The site on this target, an HTH domain-containing protein from Alteromonadaceae, posed a problem of mixed chemistry. Its largely helical surface set valine, leucine and phenylalanine side chains among charges of both signs, so a binder had to cover greasy patches while accommodating the polar groups beside them.

Target sequence: MKKVISTSVVKSAGDRVIRCFLLETLIPRYPKYKTVAQLQEELITHGFECSKKTIYRDMDLLSCFKPIVCAEETHPRGYSMYTD

Starting design, a 94-residue minibinder: PVSFVKILKRFIESGGNKEQLAKDLSDAFDEKANTISDPKIRALARHFFDIFKFDAMSIFEALAELSLDDGVKEAKELEKEFENGYKKFMKLIQ

Predicted starting complex, target first:
Amino acid sequence: MKKVISTSVVKSAGDRVIRCFLLETLIPRYPKYKTVAQLQEELITHGFECSKKTIYRDMDLLSCFKPIVCAEETHPRGYSMYTD
Amino acid sequence: PVSFVKILKRFIESGGNKEQLAKDLSDAFDEKANTISDPKIRALARHFFDIFKFDAMSIFEALAELSLDDGVKEAKELEKEFENGYKKFMKLIQ
């Protein structure tokens, strides 16, 4: 179990960073918003098939570096990059 | 080149000192970034390294729980994955 999890995570580490960088570029600038479903669709067109759970994790990571905001009033919730 | 094997061994020898692990990774990435003369490209490379470092912290913790032989083997694979990702990223931004 531990060995399999470590091996999988190690082998995907490079692509995971590139996916995070791409995701960062796909998040629209305020006041435009995109949902996780929309971001997932766009990632697929760039060759990154991943779950919504993975995108939420990526968004949490990116929030450490970038001013990502969530529109709490929408359903489903949208995300935007709030710059200057 | 960044030696994740060396960094893993220092992490294990320190008894799992996370502050040392973070510093060793930052120092290695700073050294690599400082070889880039273009300040715009250097800043983008640092962003790539910052993202990788956050992910790598938990990976090194997992590797340290393996046998030393298995940990070293996986650290070498992580080195390959880092360099491949870095090369792809550098092509993307140029």
């Amino acid at each position: 179990m531990k060995k399999v999890i470590s091996t999988s995570v190690v082998k995907s580490a490079g692509d995971r960073v590139i996916r995070c960088f791409l995701l960062e570029t796909l998040i629209p600038r305020y006041p435009k918003y995109k949902t996780v479903a929309q971001l997932q669709e766009e990632l697929i067109t760039h060759g990154f098939e991943c779950s919504k759970k993975t995108i939420y994790r990526d968004m949490d990571l990116l929030s450490c570096f970038k001013p990502i905001v969530c529109a709490e009033e929408t359903h489903p919730r949208g995300y935007s990059m709030y710059t200057d | 080149p960044v030696s994740f094997v060396k960094i893993l061994k220092r992490f294990i020898e320190s008894g799992g000192n996370k502050e040392q692990l973070a510093k060793d990774l930052s120092d290695a990435f700073d050294e690599k970034a400082n070889t880039i003369s273009d300040p715009k490209i250097r800043a983008l490379a640092r962003h790539f390294f910052d993202i990788f470092k956050f992910d790598a912290m938990s990976i090194f913790e997992a590797l340290a729980e393996l046998s030393l032989d298995d940990g070293v083997k996986e650290a070498k694979e992580l080195e390959k994955e880092f360099e491949n990702g870095y090369k792809k990223f550098m092509k993307l931004i140029q």

All structures and changes in binding described here came from computation, and none was measured. The binder met the target through its third and fourth helices. Each variant carried one mutation in the binder and was compared with the baseline, the best design up to that point.

The model indicated that I59->F greatly weakened the interface. In helix 3, I59 had packed against the target's V9, whereas the variant could not be placed on the target with confidence. The rigid ring may have been too bulky for this spot, though no reliable structure was available to show a clash.

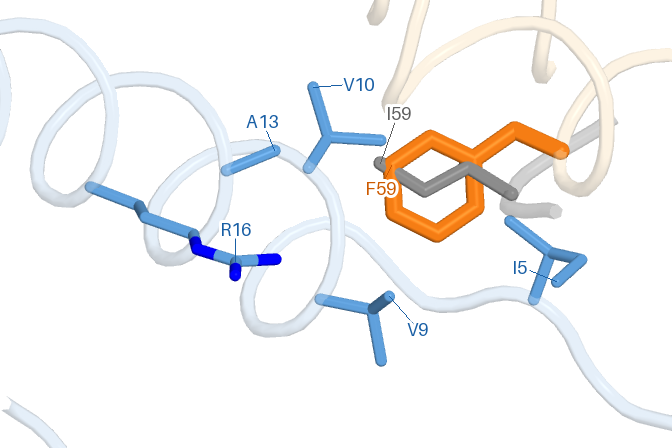
I59->F near target V9, V10 and A13, with the old side chain in gray, the new one in orange and target residues in blue. Here and below, any dashes link polar atoms that lie close in one sampled model; the description keeps to bonds found in a majority of the models.

Relative to the baseline, E81->K made a far poorer predicted binder. E81, in helix 4, had rested against the target's K11, and with lysine there the binding mode became uncertain. Repulsion between the neighboring positive charges was a plausible cause.

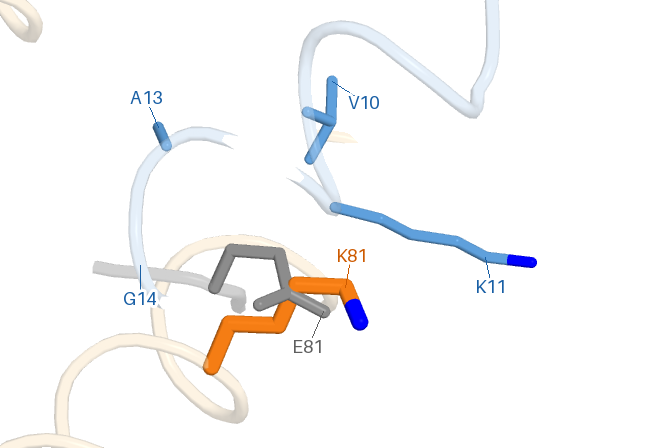
E81->K beside target V10, K11, A13 and G14.

For F48->L, the computed result was a large loss in binding. The helix 3 phenylalanine had lain against the target's V17, and the leucine variant gave no dependable complex. Leucine kept the nonpolar character, which suggested that the ring's size or flat shape mattered.

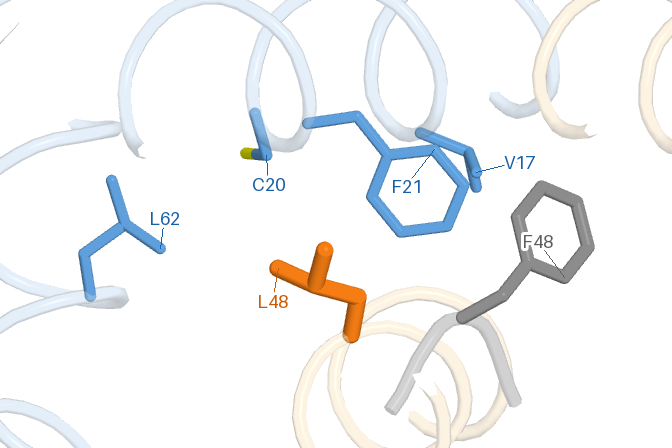
F48->L with target V17, C20, F21 and L62.

F54->K sharply weakened the modelled interface. From helix 3, F54 had covered the target's L61, C64 and F65, but the model found no convincing arrangement with lysine. This nonpolar patch probably offered little to repay the cost of taking a charged group out of water.

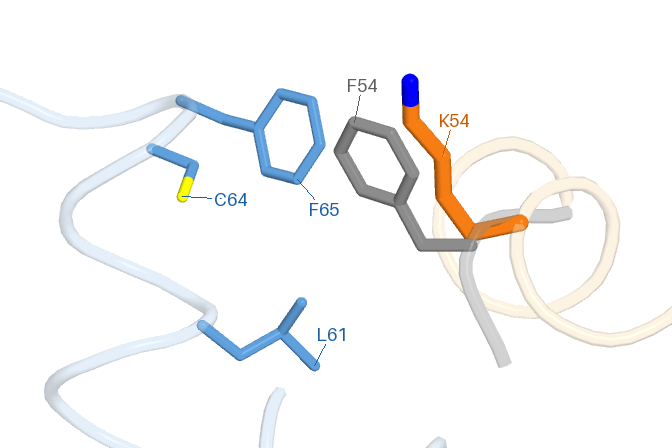
F54->K next to target L61, C64 and F65.

Compared with the baseline, I51->F was predicted to bind much less well. I51 had sat in the middle of helix 3's binding face, among the target's V17, C20, L61 and F65. The variant's position on the target was left unresolved, perhaps because so enclosed a space could not take a ring.

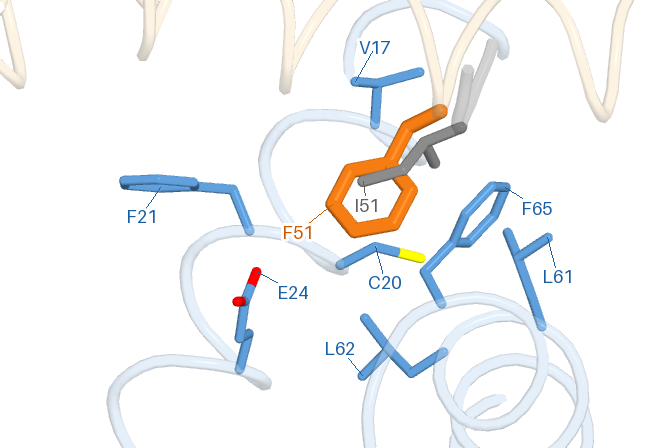
I51->F among target V17, C20, L61 and F65.

With F89->I, predicted binding fell far below the baseline. F89, in helix 4, had packed on the target's F21, and no trustworthy complex emerged after the change. A shorter, branched side chain presumably could not reproduce that contact between aromatic rings.

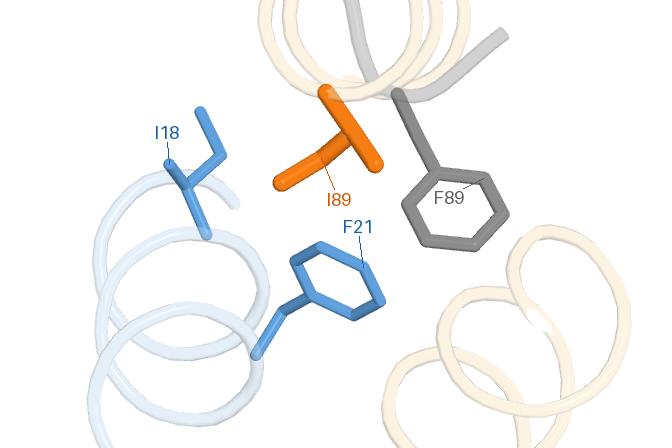
F89->I opposite target I18 and F21.

According to the model, D55->I strengthened the interface. D55, in helix 3, had packed against the target's R16 and formed a salt bridge with it. Isoleucine gave up the bridge but still lay against R16, and it also reached the target's L61. Arginine has a nonpolar stem, and covering it together with a leucine was apparently worth more than the ion pair. D55->I was carried into the baseline.

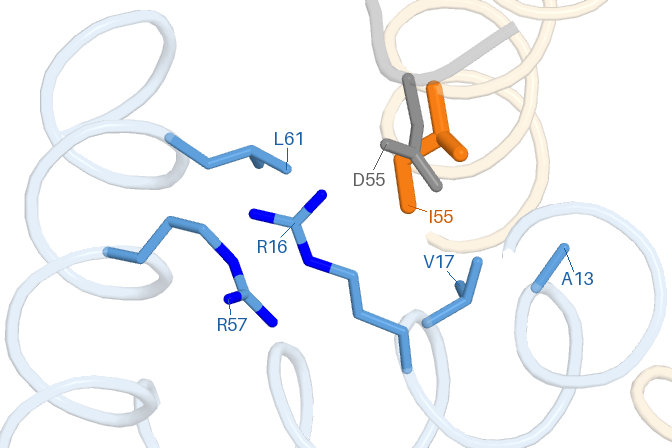
D55->I with target R16, V17, R57 and L61.

Against this new baseline, I51->Q made a poorer predicted binder. Isoleucine had been touching the target's V17 and C20. Glutamine kept V17, lost C20 and hydrogen-bonded to the target's E24, while binder L92 picked up a contact with target F21. The additions seemingly did not make up for placing an amide in greasy surroundings. The baseline kept I51.

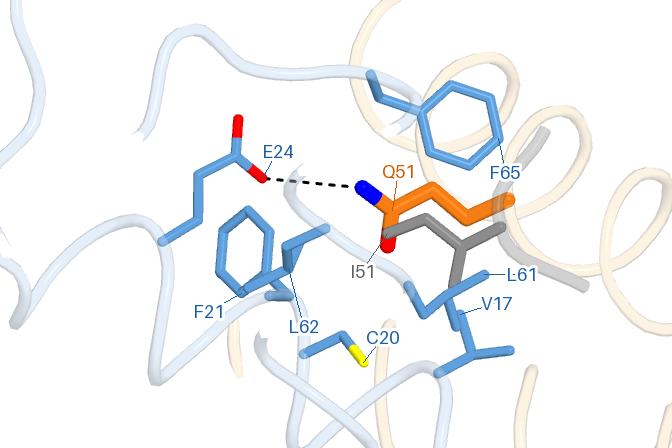
I51->Q near target V17, C20, F21 and E24.

The outcome for L78->I was a steep drop in computed binding. Both side chains packed on the target's V10 from helix 4, so the contacts did not explain it. Isoleucine branches closer to the backbone and suits helices somewhat less well, which might have played a part.

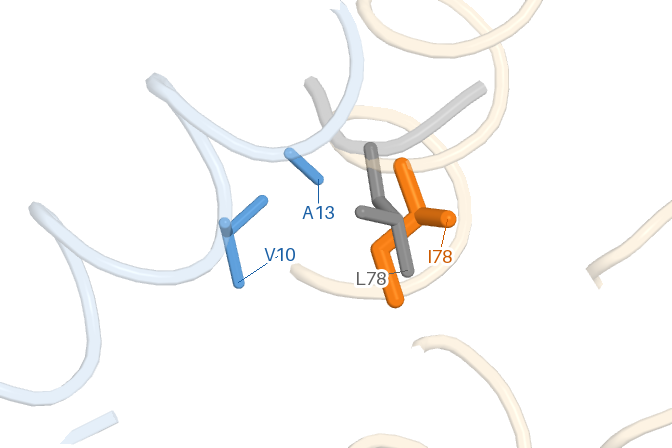
L78->I beside target V10 and A13.

H47->R gave a stronger interface in the model. The helix 3 histidine had packed on the target's F21 and E24, with a hydrogen bond to E24. Arginine stayed against F21, formed a salt bridge with E24 and hydrogen-bonded to the target's T25, and binder I51 gained a contact with target L62. Its long stem and charged tip appeared to suit this border between nonpolar and polar surface. H47->R joined D55->I in the baseline.

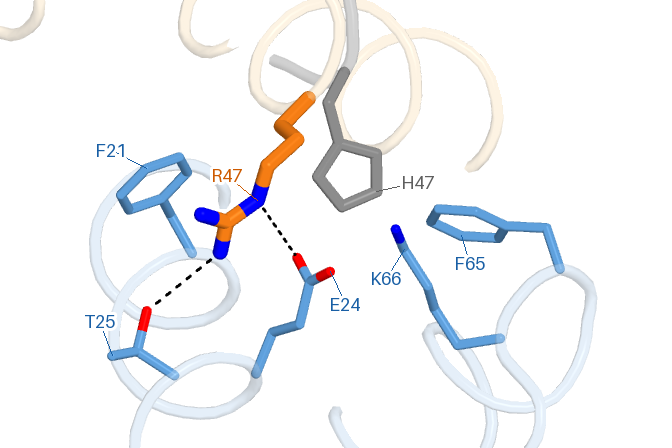
H47->R with target F21, E24, T25 and K66.

Relative to that baseline, R46->E made a roughly equivalent predicted binder. Although next to R47 in helix 3, neither residue kept a lasting contact with the target, which was probably why even a charge reversal mattered so little. The mutation was not kept.

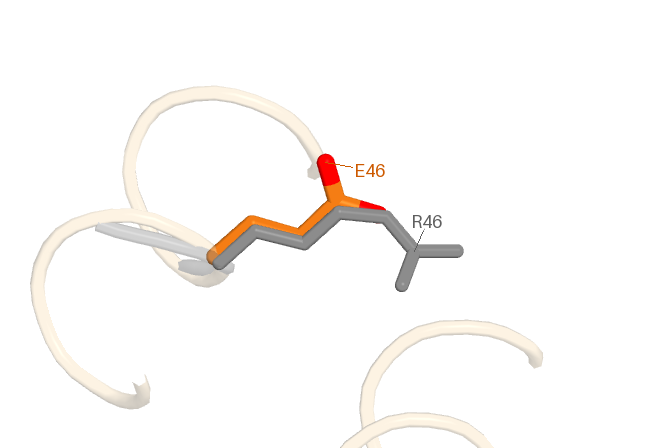
R46->E, with no target residue close enough to be drawn.

For F54->L, the prediction was a loss in binding. Leucine touched the target's L61, C64 and F65 just as phenylalanine had, but the hydrogen bond from binder R47 to target T25 disappeared, as did the packing of binder I51 on target L62. The larger ring may have covered the patch more fully and helped to seat the rest of the helix. F54 stayed.

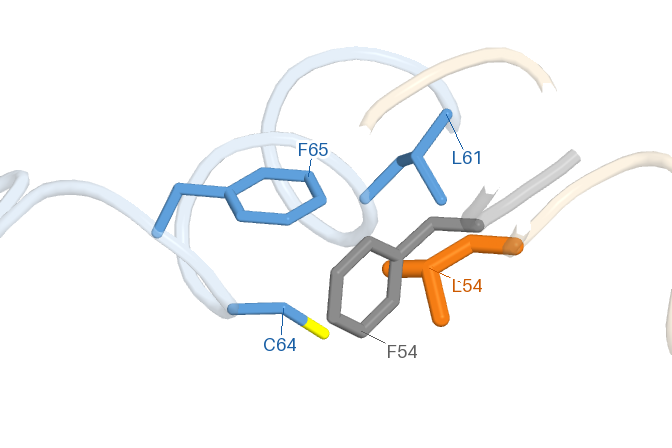
F54->L against target L61, C64 and F65.

The model suggested that E77->L left the interface about as strong as before. In helix 4, E77 had only grazed the target's V10 and K11. Leucine packed on both, and binder E65 gained a contact with target K2. These extra contacts, possibly too exposed to contribute much, brought no clear benefit, and the baseline was unchanged.

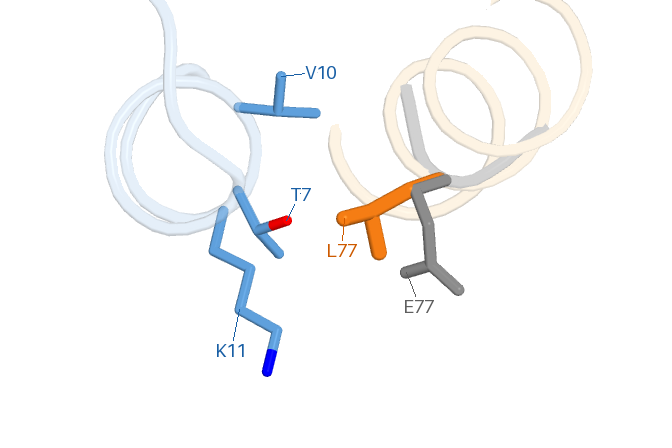
E77->L near target T7, V10 and K11.

Compared with the baseline, L66->A was expected to bind about equally well. The position lay in a binder loop, where neither leucine nor alanine engaged the target consistently, so trimming the side chain likely cost the interface little. It was not carried forward.

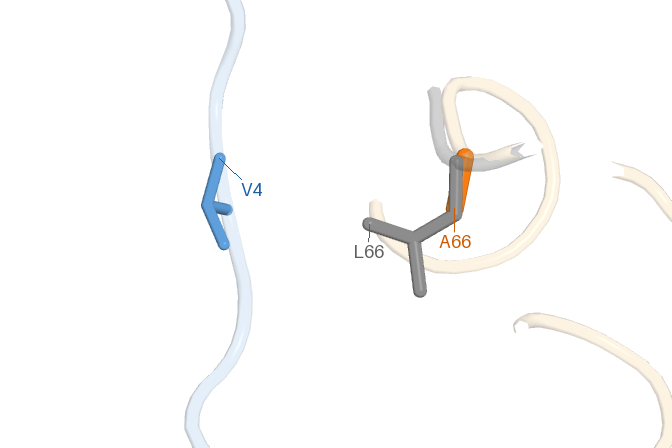
L66->A with target V4.

With E81->Q, the computed result was a gain in binding. By then E81 was packing on the target's K11, A13 and G14 and hydrogen-bonding to the G14 backbone. Glutamine kept the K11 packing and hydrogen-bonded to the backbone at both K11 and G14. Elsewhere, binder F48 reached target I18, and binder E77 settled against target V10 and K11. An amide can donate as well as accept hydrogen bonds, which may have suited this backbone better than glutamate did, without the positive charge of the earlier lysine. E81->Q entered the baseline.

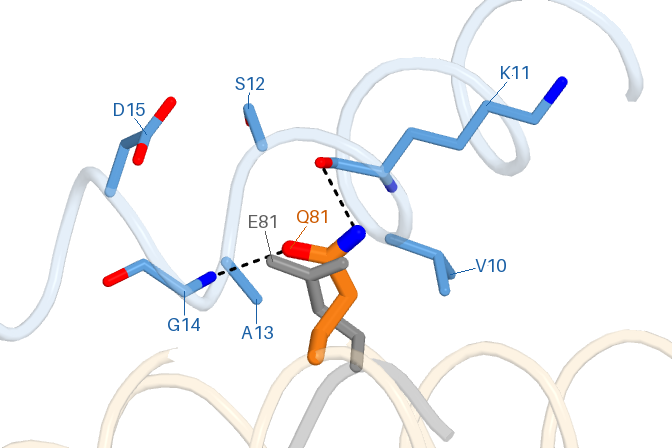
E81->Q alongside target K11, A13, G14 and D15.

R47->F weakened the predicted interface. Phenylalanine packed on the target's F21, E24, L62 and K66 and removed a positive charge that had sat close to K66, but it could form neither the E24 salt bridge nor the T25 hydrogen bond. Binder I51 gained target L61 while losing F21 and L62, and binder F48 lost target I18. Arginine's polar interactions seemed to outweigh any repulsion from K66, and R47 was retained.

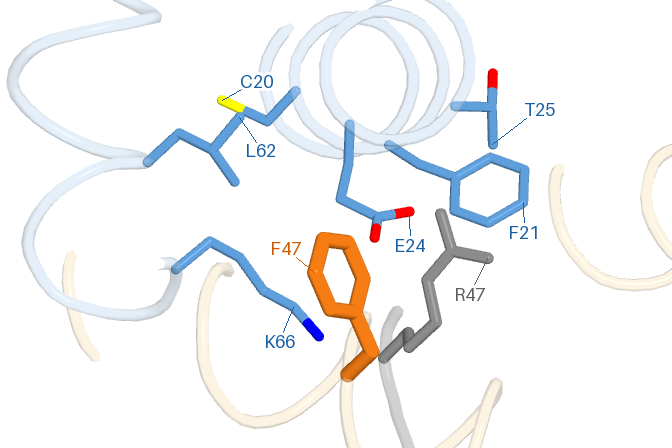
R47->F with target F21, E24, T25, L62 and K66.

The best design overall combined H47->R, D55->I and E81->Q. It was predicted to bind far better than the starting design, and its interface was modelled with confidence.

Final sequence: PVSFVKILKRFIESGGNKEQLAKDLSDAFDEKANTISDPKIRALARRFFDIFKFIAMSIFEALAELSLDDGVKEAKELEKQFENGYKKFMKLIQ

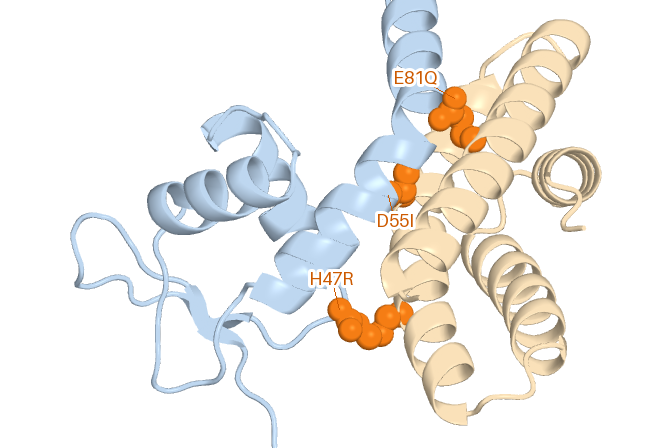
The whole final complex, with the target in pale blue, the binder in pale orange and the side chains that differ from the start as orange spheres.

The predictions favored a closely fitted nonpolar core. On binder helix 3, that meant phenylalanine at 48 against target V17 and I18, isoleucine at 51 among target V17, C20, F21, L62 and F65, and phenylalanine at 54 over target L61, C64 and F65. Isoleucine was preferred to aspartate at 55, beside target R16 and L61, and to phenylalanine at 59, by target V9 and V10. On helix 4, leucine at 78 suited target V10, and phenylalanine at 89 suited target F21. Binder D50, F52, K88, L92 and I93 also made contacts but were never varied.

Around that core, the model favored polar groups with specific partners: arginine at 47 for target E24 and T25, and glutamine at 81 for the target backbone at K11 and G14. Changes at binder positions 46, 66 and 77 made little predicted difference. The choices to avoid, on these predictions, were polar or charged residues at 51 and 54, rings at 47, 51 and 59, lysine at 81, smaller aliphatic replacements for the phenylalanines at 48, 54 and 89, and even the conservative swap to isoleucine at 78.